# A helical minibinder against a Rieske domain protein

The starting design is a 73-residue minibinder that lays two helices across the surface loops of its target, a Rieske domain-containing protein from Pseudomonadota. Every structure and reported effect comes from a computed prediction of the interface, not from measurement.

Target sequence: MSFERGIVLAQLDALQDPGALVVVPHPDEPFASILLTRKGDRIAAFRNKCPHAGYPLQRSDGRVMVQEGRYIVCAAHGASFGIEDGRCAGGPCNNGDALERIAIVVRDGVVRVA

Starting design: PPDEDMFYYFVEQFVDYVNRPGRTPEKIKRFIRLAKEEMREFLRKNDIEDEEIKRKFDEFFEFLDEVERILSQ

In silico complex, binder last:
Amino acid sequence: MSFERGIVLAQLDALQDPGALVVVPHPDEPFASILLTRKGDRIAAFRNKCPHAGYPLQRSDGRVMVQEGRYIVCAAHGASFGIEDGRCAGGPCNNGDALERIAIVVRDGVVRVA
Amino acid sequence: PPDEDMFYYFVEQFVDYVNRPGRTPEKIKRFIRLAKEEMREFLRKNDIEDEEIKRKFDEFFEFLDEVERILSQ
């Protein structure tokens, strides 16, 4: 499902640095969630589906595991993805696998779909 | 186990959605369609070998079918 341009995803200061946060832009579409990541001034967004098996990346408590400030680790099988580029970095994911990037803009402390 | 965790993920999404204020029968039926589509895609991509987990998914589909039926009366 594509996301409408301009939708507010988060206030920037809701993201820990480094950190990650799962958001649901449309409350009536909870399976269309977005994974936001932050490391310094680098903010990225990805579709919240692991490319291997389609699992959401967060733990059952809703938190996203960030390892060494560098990797997002999928809670299901431990596949890891670069926090900035979403590329498979280890675990049960194939070379060339990546989280699907969602284009964003950050303006006036607000993260929006581009 | 990841497959069982995914089953409870789908159940929790349903429970969370229907407990929000302002949910009309039409919104709940739409959510059920979305949940079924998502669960079918998950099951297509993943070979669930645990028969107990398969049964839990089957029972949840049946439950959602019944809720849809009730809301359509």

The binder's Tyr9, Phe10, Gln13, Phe31, Ala35 and Glu38 surround the target's own Phe31, and Glu38 also pairs with target Lys49. To one side, binder Tyr17, Arg23, Lys27 and Arg30 meet an acidic edge formed by target Asp28 and Glu29. To the other, binder Pro2, Met6 and Phe42 rest against target Tyr55. Below, residues belong to the binder unless assigned to the target.

## The aromatic centre and its surroundings

In round 1, the p.Phe10Trp, p.Tyr17His, p.Leu34Arg form of the binder is predicted to grip the target far less tightly than the starting design. Originally, Phe10 lies against target Phe31, Tyr17 hydrogen-bonds to target Asp28, and Leu34 skims the same loop. The variant cannot be placed reliably, so its contacts are unknown. A larger ring or a new charge may disturb this nonpolar centre.

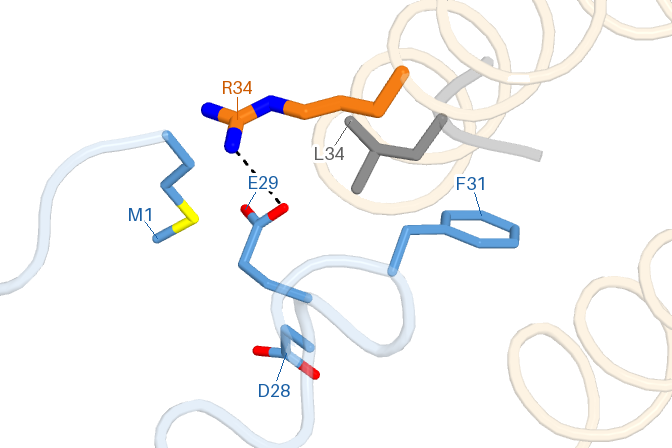
The p.Leu34Arg substitution beside target Asp28, Glu29 and Phe31, with the old side chain gray, the new one orange and target residues blue. Here and below, any dashes link polar atoms that lie close in one sampled model; the text counts only contacts that most of the models share.

In round 2, p.Met6Phe, p.Phe10Tyr and p.Gln13Met together reduce predicted affinity. Met6 ordinarily touches target Tyr55 and Pro56, while Phe10 and Gln13 flank target Phe31. No dependable arrangement emerges for the variant. A rigid ring at position 6 or an added hydroxyl at 10 might fit poorly, but the effects cannot be separated.

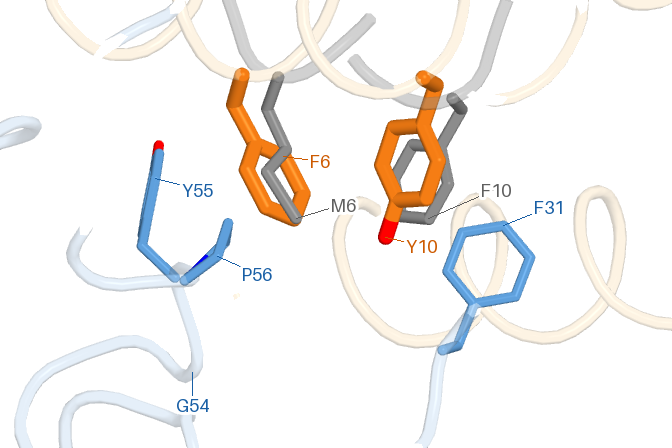
The p.Met6Phe and p.Phe10Tyr substitutions with target Phe31, Tyr55 and Pro56.

In round 3, grafting p.Asp3Gln onto the starting design improves its modelled grip, and this variant becomes the running best. Asp3 hydrogen-bonds to target Tyr55, whereas Gln3 only grazes it. Elsewhere, Arg30 now nestles against its salt-bridge partner, target Glu29. The hydrogen bond appears dispensable, and removing a negative charge may suit a site that has acidic residues of its own.

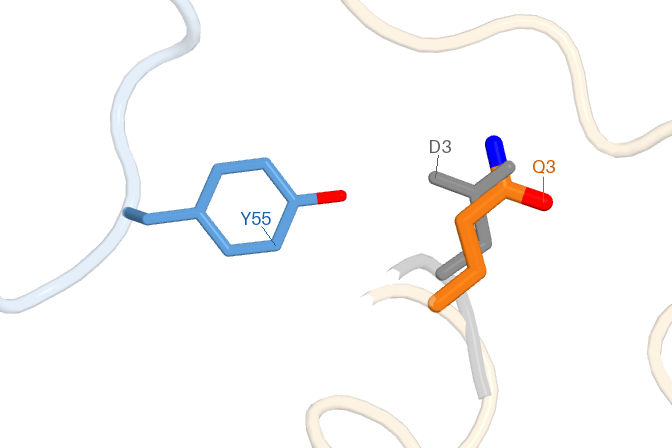
The p.Asp3Gln substitution beside target Tyr55.

With p.Arg40Tyr, in round 4, the binder is expected to bind much as before. Neither side chain makes lasting contact with the target from this second-helix position, which probably explains why trading a charge for a ring matters so little. Arg40 stays.

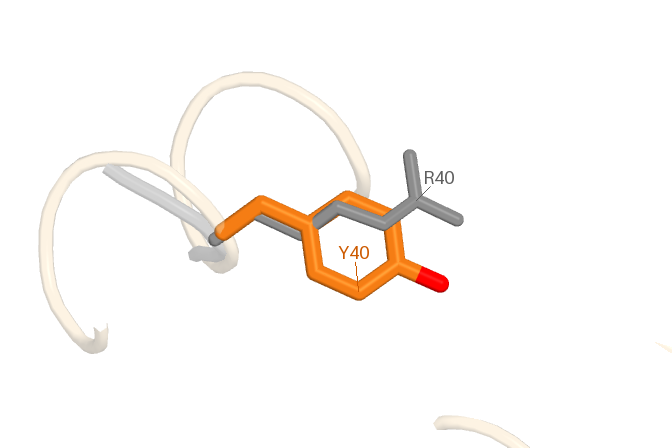
The p.Arg40Tyr substitution, with no target residue near enough to draw.

In round 5, the p.Phe10Lys, p.Tyr17Gln, p.Ala35Arg form is predicted to grip far less tightly than the running best. It replaces two nonpolar neighbours of target Phe31 with long, charged side chains and removes the tyrosine that meets target Asp28. No credible complex results, plausibly because burying charges around a phenyl ring is costly.

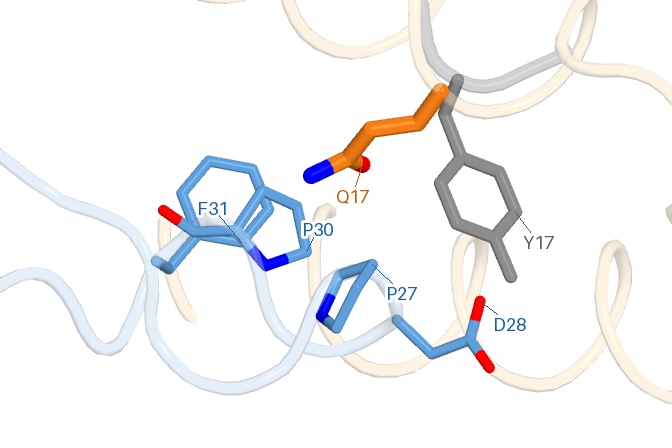
The p.Tyr17Gln substitution, laid onto the earlier design's pose, near target Pro27, Asp28, Pro30 and Phe31.

In round 6, the p.Ala35Thr substitution is roughly neutral with respect to predicted affinity and is set aside. Threonine touches target Phe31 as alanine does, although Arg30 loses its close fit against target Glu29. There seems to be room here for a small branched side chain.

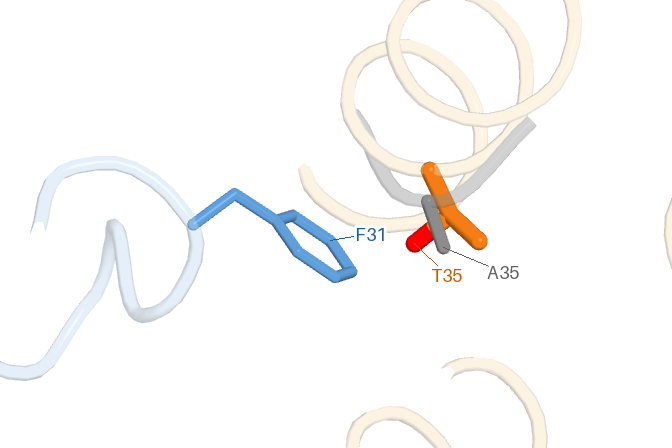
The p.Ala35Thr substitution beside target Phe31.

## The rim of the interface

In round 7, grafting p.Pro2Met, p.Arg30Lys and p.Leu34Gln onto the running best loosens its computed grip. Met2 keeps proline's contacts with target Ala76 and His77 but loses target Tyr55. Lys30 retains the charge of arginine without its salt bridge to target Glu29, and Gln34, like leucine, only brushes the loop. Either lost interaction could account for the decline.

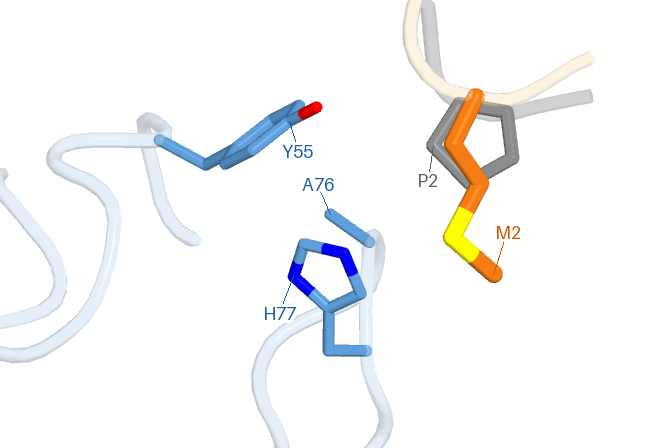
The p.Pro2Met substitution with target Tyr55, Ala76 and His77.

With p.Tyr17Asp, p.Arg30Lys and p.Asn46His, in round 8, the binder is expected to bind far less avidly. The original residues engage target Asp28, target Glu29 and the backbone of target Ala53, respectively, but the variant's placement is uncertain. Repulsion between Asp17 and target Asp28 is a plausible contributor.

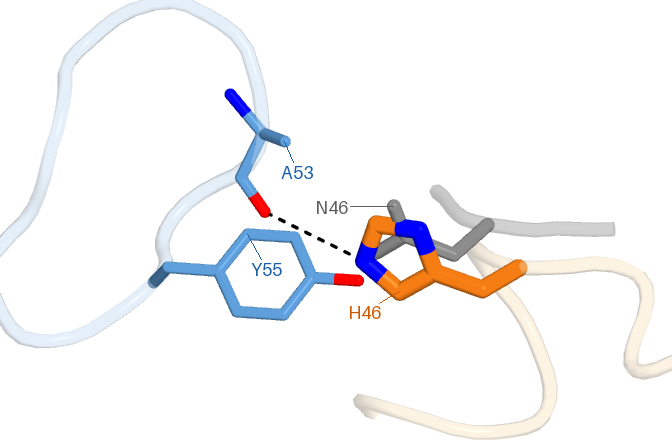
The p.Asn46His substitution near target Ala53 and Tyr55.

In round 9, the p.Glu4Leu form is predicted to grip about as tightly as the running best, which stands. Neither glutamate nor leucine steadily reaches the target from this first-helix position, consistent with the lack of effect.

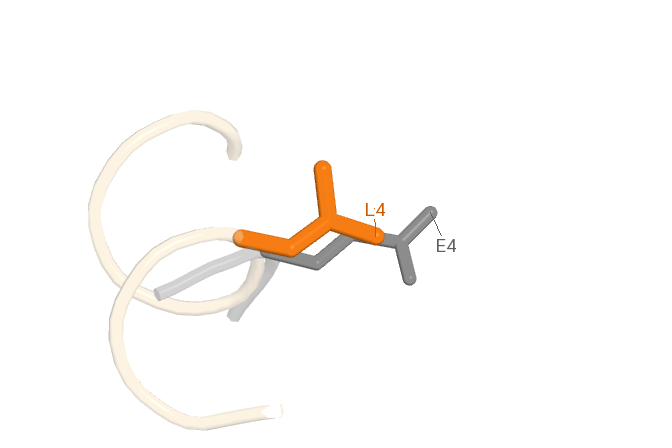
The p.Glu4Leu substitution, with no target residue within drawing range.

In round 10, p.Tyr17His, p.Leu34Met and p.Asn46Ile jointly reduce predicted affinity. His17 scarcely reaches target Asp28, losing tyrosine's hydrogen bond. Met34 leans on target Glu29 as Arg30 ceases to. Ile46, joined by Lys45, touches target Ala53, but its side chain cannot make asparagine's hydrogen bond to the backbone. The added contacts apparently fail to repay what is lost.

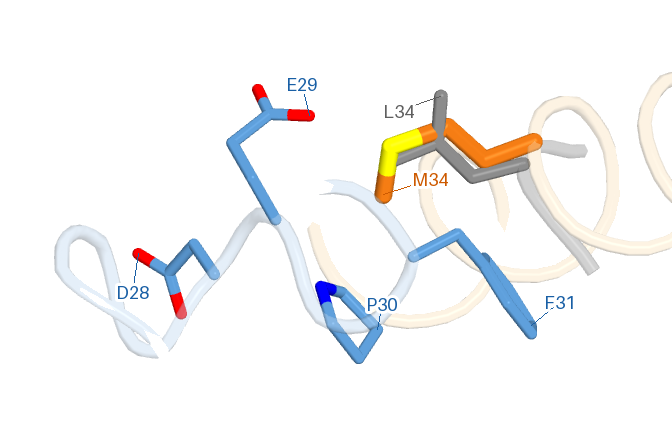
The p.Leu34Met substitution alongside target Asp28, Glu29, Pro30 and Phe31.

## The loop from target Pro27 to Phe31

In round 11, grafting p.Phe14Tyr, p.Leu34Met and p.Ala35Thr onto the running best loosens its modelled grip. Position 14 has no steady target contact either way, Met34 meets target Glu29, and Thr35 stays against target Phe31. Tyr17 and Lys27 lose their polar links to target Asp28, and Arg30 fits less closely against target Glu29. Since p.Ala35Thr alone is neutral, suspicion falls on the other two substitutions or on the combination.

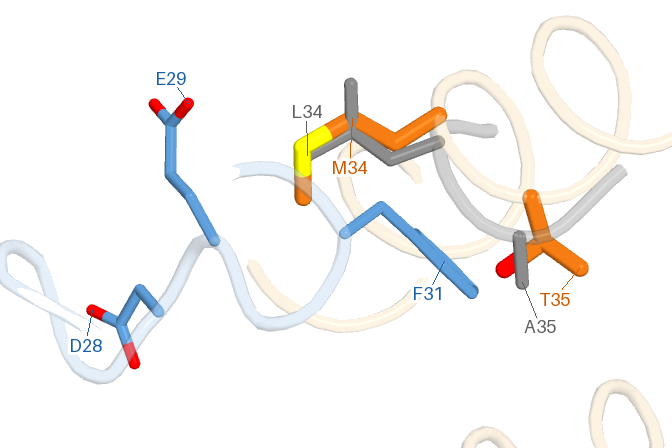
The p.Leu34Met and p.Ala35Thr substitutions with target Asp28, Glu29 and Phe31.

With p.Glu38Leu, in round 12, the binder is predicted to bind far less avidly. Glu38 both lies against target Phe31 and forms a salt bridge with target Lys49, and without it no reliable binding mode appears. Leucine offers nonpolar surface but cannot pair with lysine, which suggests that the charge pair is an anchor.

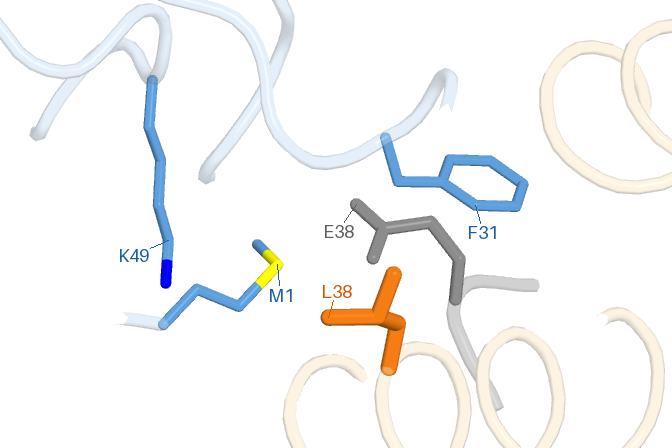
The p.Glu38Leu substitution near target Phe31 and Lys49.

In round 13, the p.Gln3His, p.Leu34Gln, p.Ala35Ile form is computed to grip far less tightly. Gln3 and Leu34 make only glancing contacts, whereas Ala35 directly adjoins target Phe31. Isoleucine may crowd that ring, although three simultaneous changes and no trustworthy structure leave the cause open.

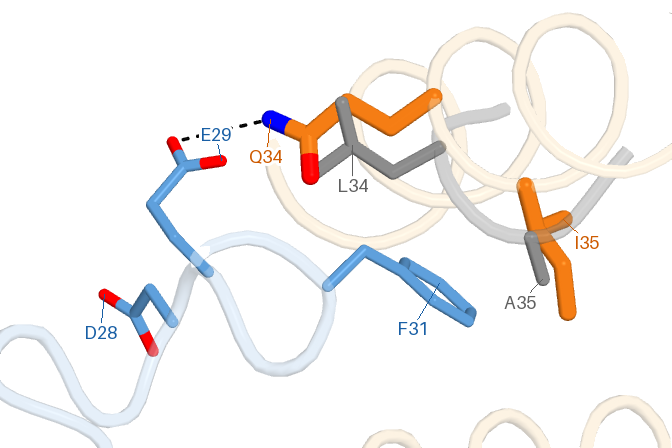
The p.Leu34Gln and p.Ala35Ile substitutions with target Asp28, Glu29 and Phe31.

In round 14, the p.Ala35Arg substitution sharply reduces predicted affinity. A methyl group against target Phe31 becomes a long, charged chain, and the binder can no longer be positioned with confidence. The site probably lacks room for arginine, and this change alone could explain the result of round 5.

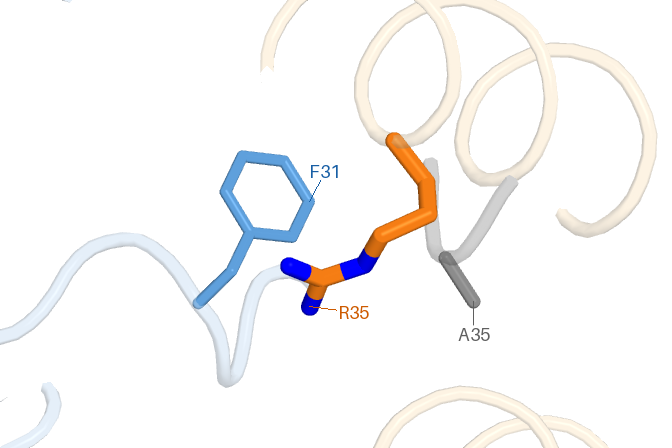
The p.Ala35Arg substitution beside target Phe31.

In round 15, grafting p.Glu4Leu, p.Tyr17Val and p.Ala35Thr onto the running best improves its predicted grip, and all three are carried forward. Val17 gives up tyrosine's contacts with target Asp28 and settles against target Pro30, which Gln13 now also touches. Leu4 makes no steady contact, and Thr35 remains against target Phe31. The gain survives the loss of Lys27's salt bridge to target Asp28 and Arg30's close fit against target Glu29. Because the other two substitutions are individually neutral, valine's nonpolar match with the proline ring is the likeliest explanation, though it is not tested alone.

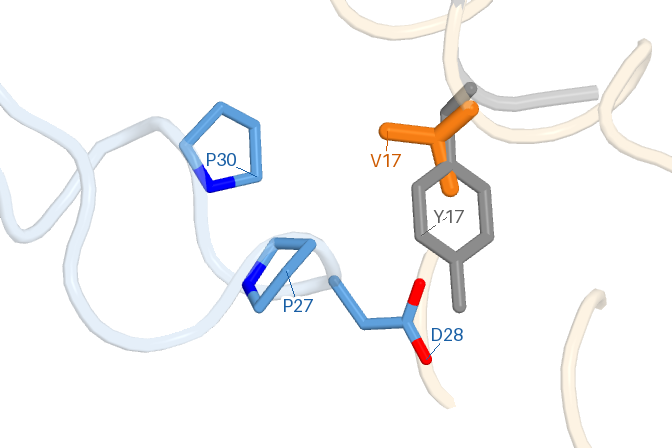
The p.Tyr17Val substitution with target Pro27, Asp28 and Pro30.

With p.Phe31Leu, in round 16, the binder is expected to bind more avidly, and it becomes the running best. The binder's Phe31 touches target Pro30 and Phe31, whereas Leu31 touches only the proline. Arg30 regains its close fit against target Glu29. A smaller hydrophobic side chain may let the second helix seat more comfortably on the loop.

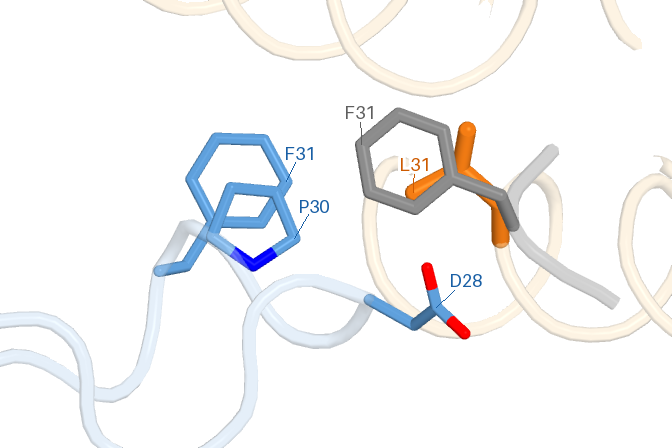
The binder's p.Phe31Leu substitution near target Asp28, Pro30 and Phe31.

## The patch around target Tyr55

In round 17, the p.Phe42Ile form is predicted to grip less tightly, so Phe42 stays. Isoleucine keeps the contact with target Tyr55 and adds target Gly54. Asn46 now touches target Tyr55, while Pro2 parts from it. A flat aromatic ring may complement this tyrosine better than a branched chain does.

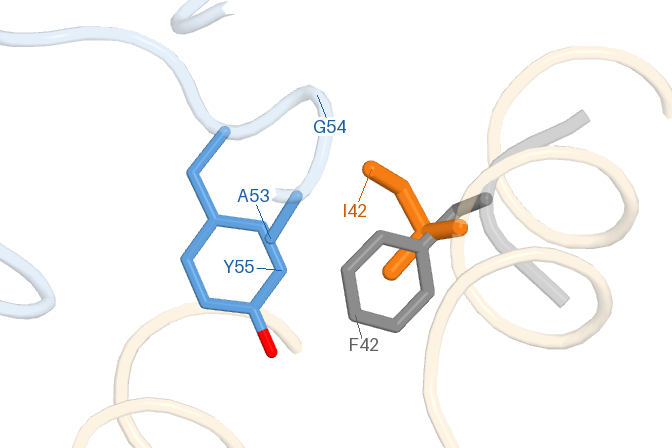
The p.Phe42Ile substitution with target Ala53, Gly54 and Tyr55.

## The interface as a whole

The best design is that of round 16, which carries p.Asp3Gln, p.Glu4Leu, p.Tyr17Val, p.Phe31Leu and p.Ala35Thr. Its interface is modelled with confidence, and its predicted binding is far better than that of the starting design.

Final design: PPQLDMFYYFVEQFVDVVNRPGRTPEKIKRLIRLTKEEMREFLRKNDIEDEEIKRKFDEFFEFLDEVERILSQ

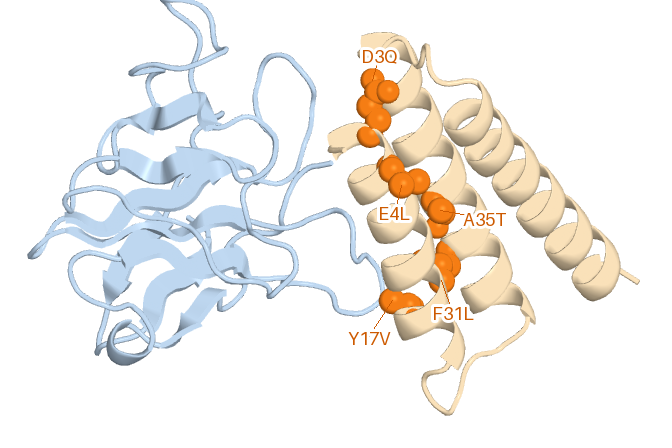
The final complex, with the target pale blue, the binder pale orange and side chains that differ from the start as orange spheres.

The predictions favor a close, largely nonpolar fit around target Pro30 and Phe31. Compact Val17 and Leu31 cover the proline, while Tyr9, Phe10, Gln13 and a small residue at 35, alanine or threonine, surround the phenyl ring. Glutamate at 38 completes this centre by pairing with target Lys49.

Along the acidic edge, the favored design sets Arg20 and Arg23 against target Asp28, and Arg30 and Leu34 against target Glu29. On the other flank, Pro2, Met6 and aromatic Phe42 enclose target Tyr55, Asn46 hydrogen-bonds to the backbone of target Ala53, and glutamine is preferred to aspartate at 3.

The clearest things to avoid are arginine at 35, leucine at 38 and isoleucine at 42. Replacing Phe10, Arg30, Leu34 or Asn46 is also disfavored in the predictions, although that evidence comes only from combined substitutions.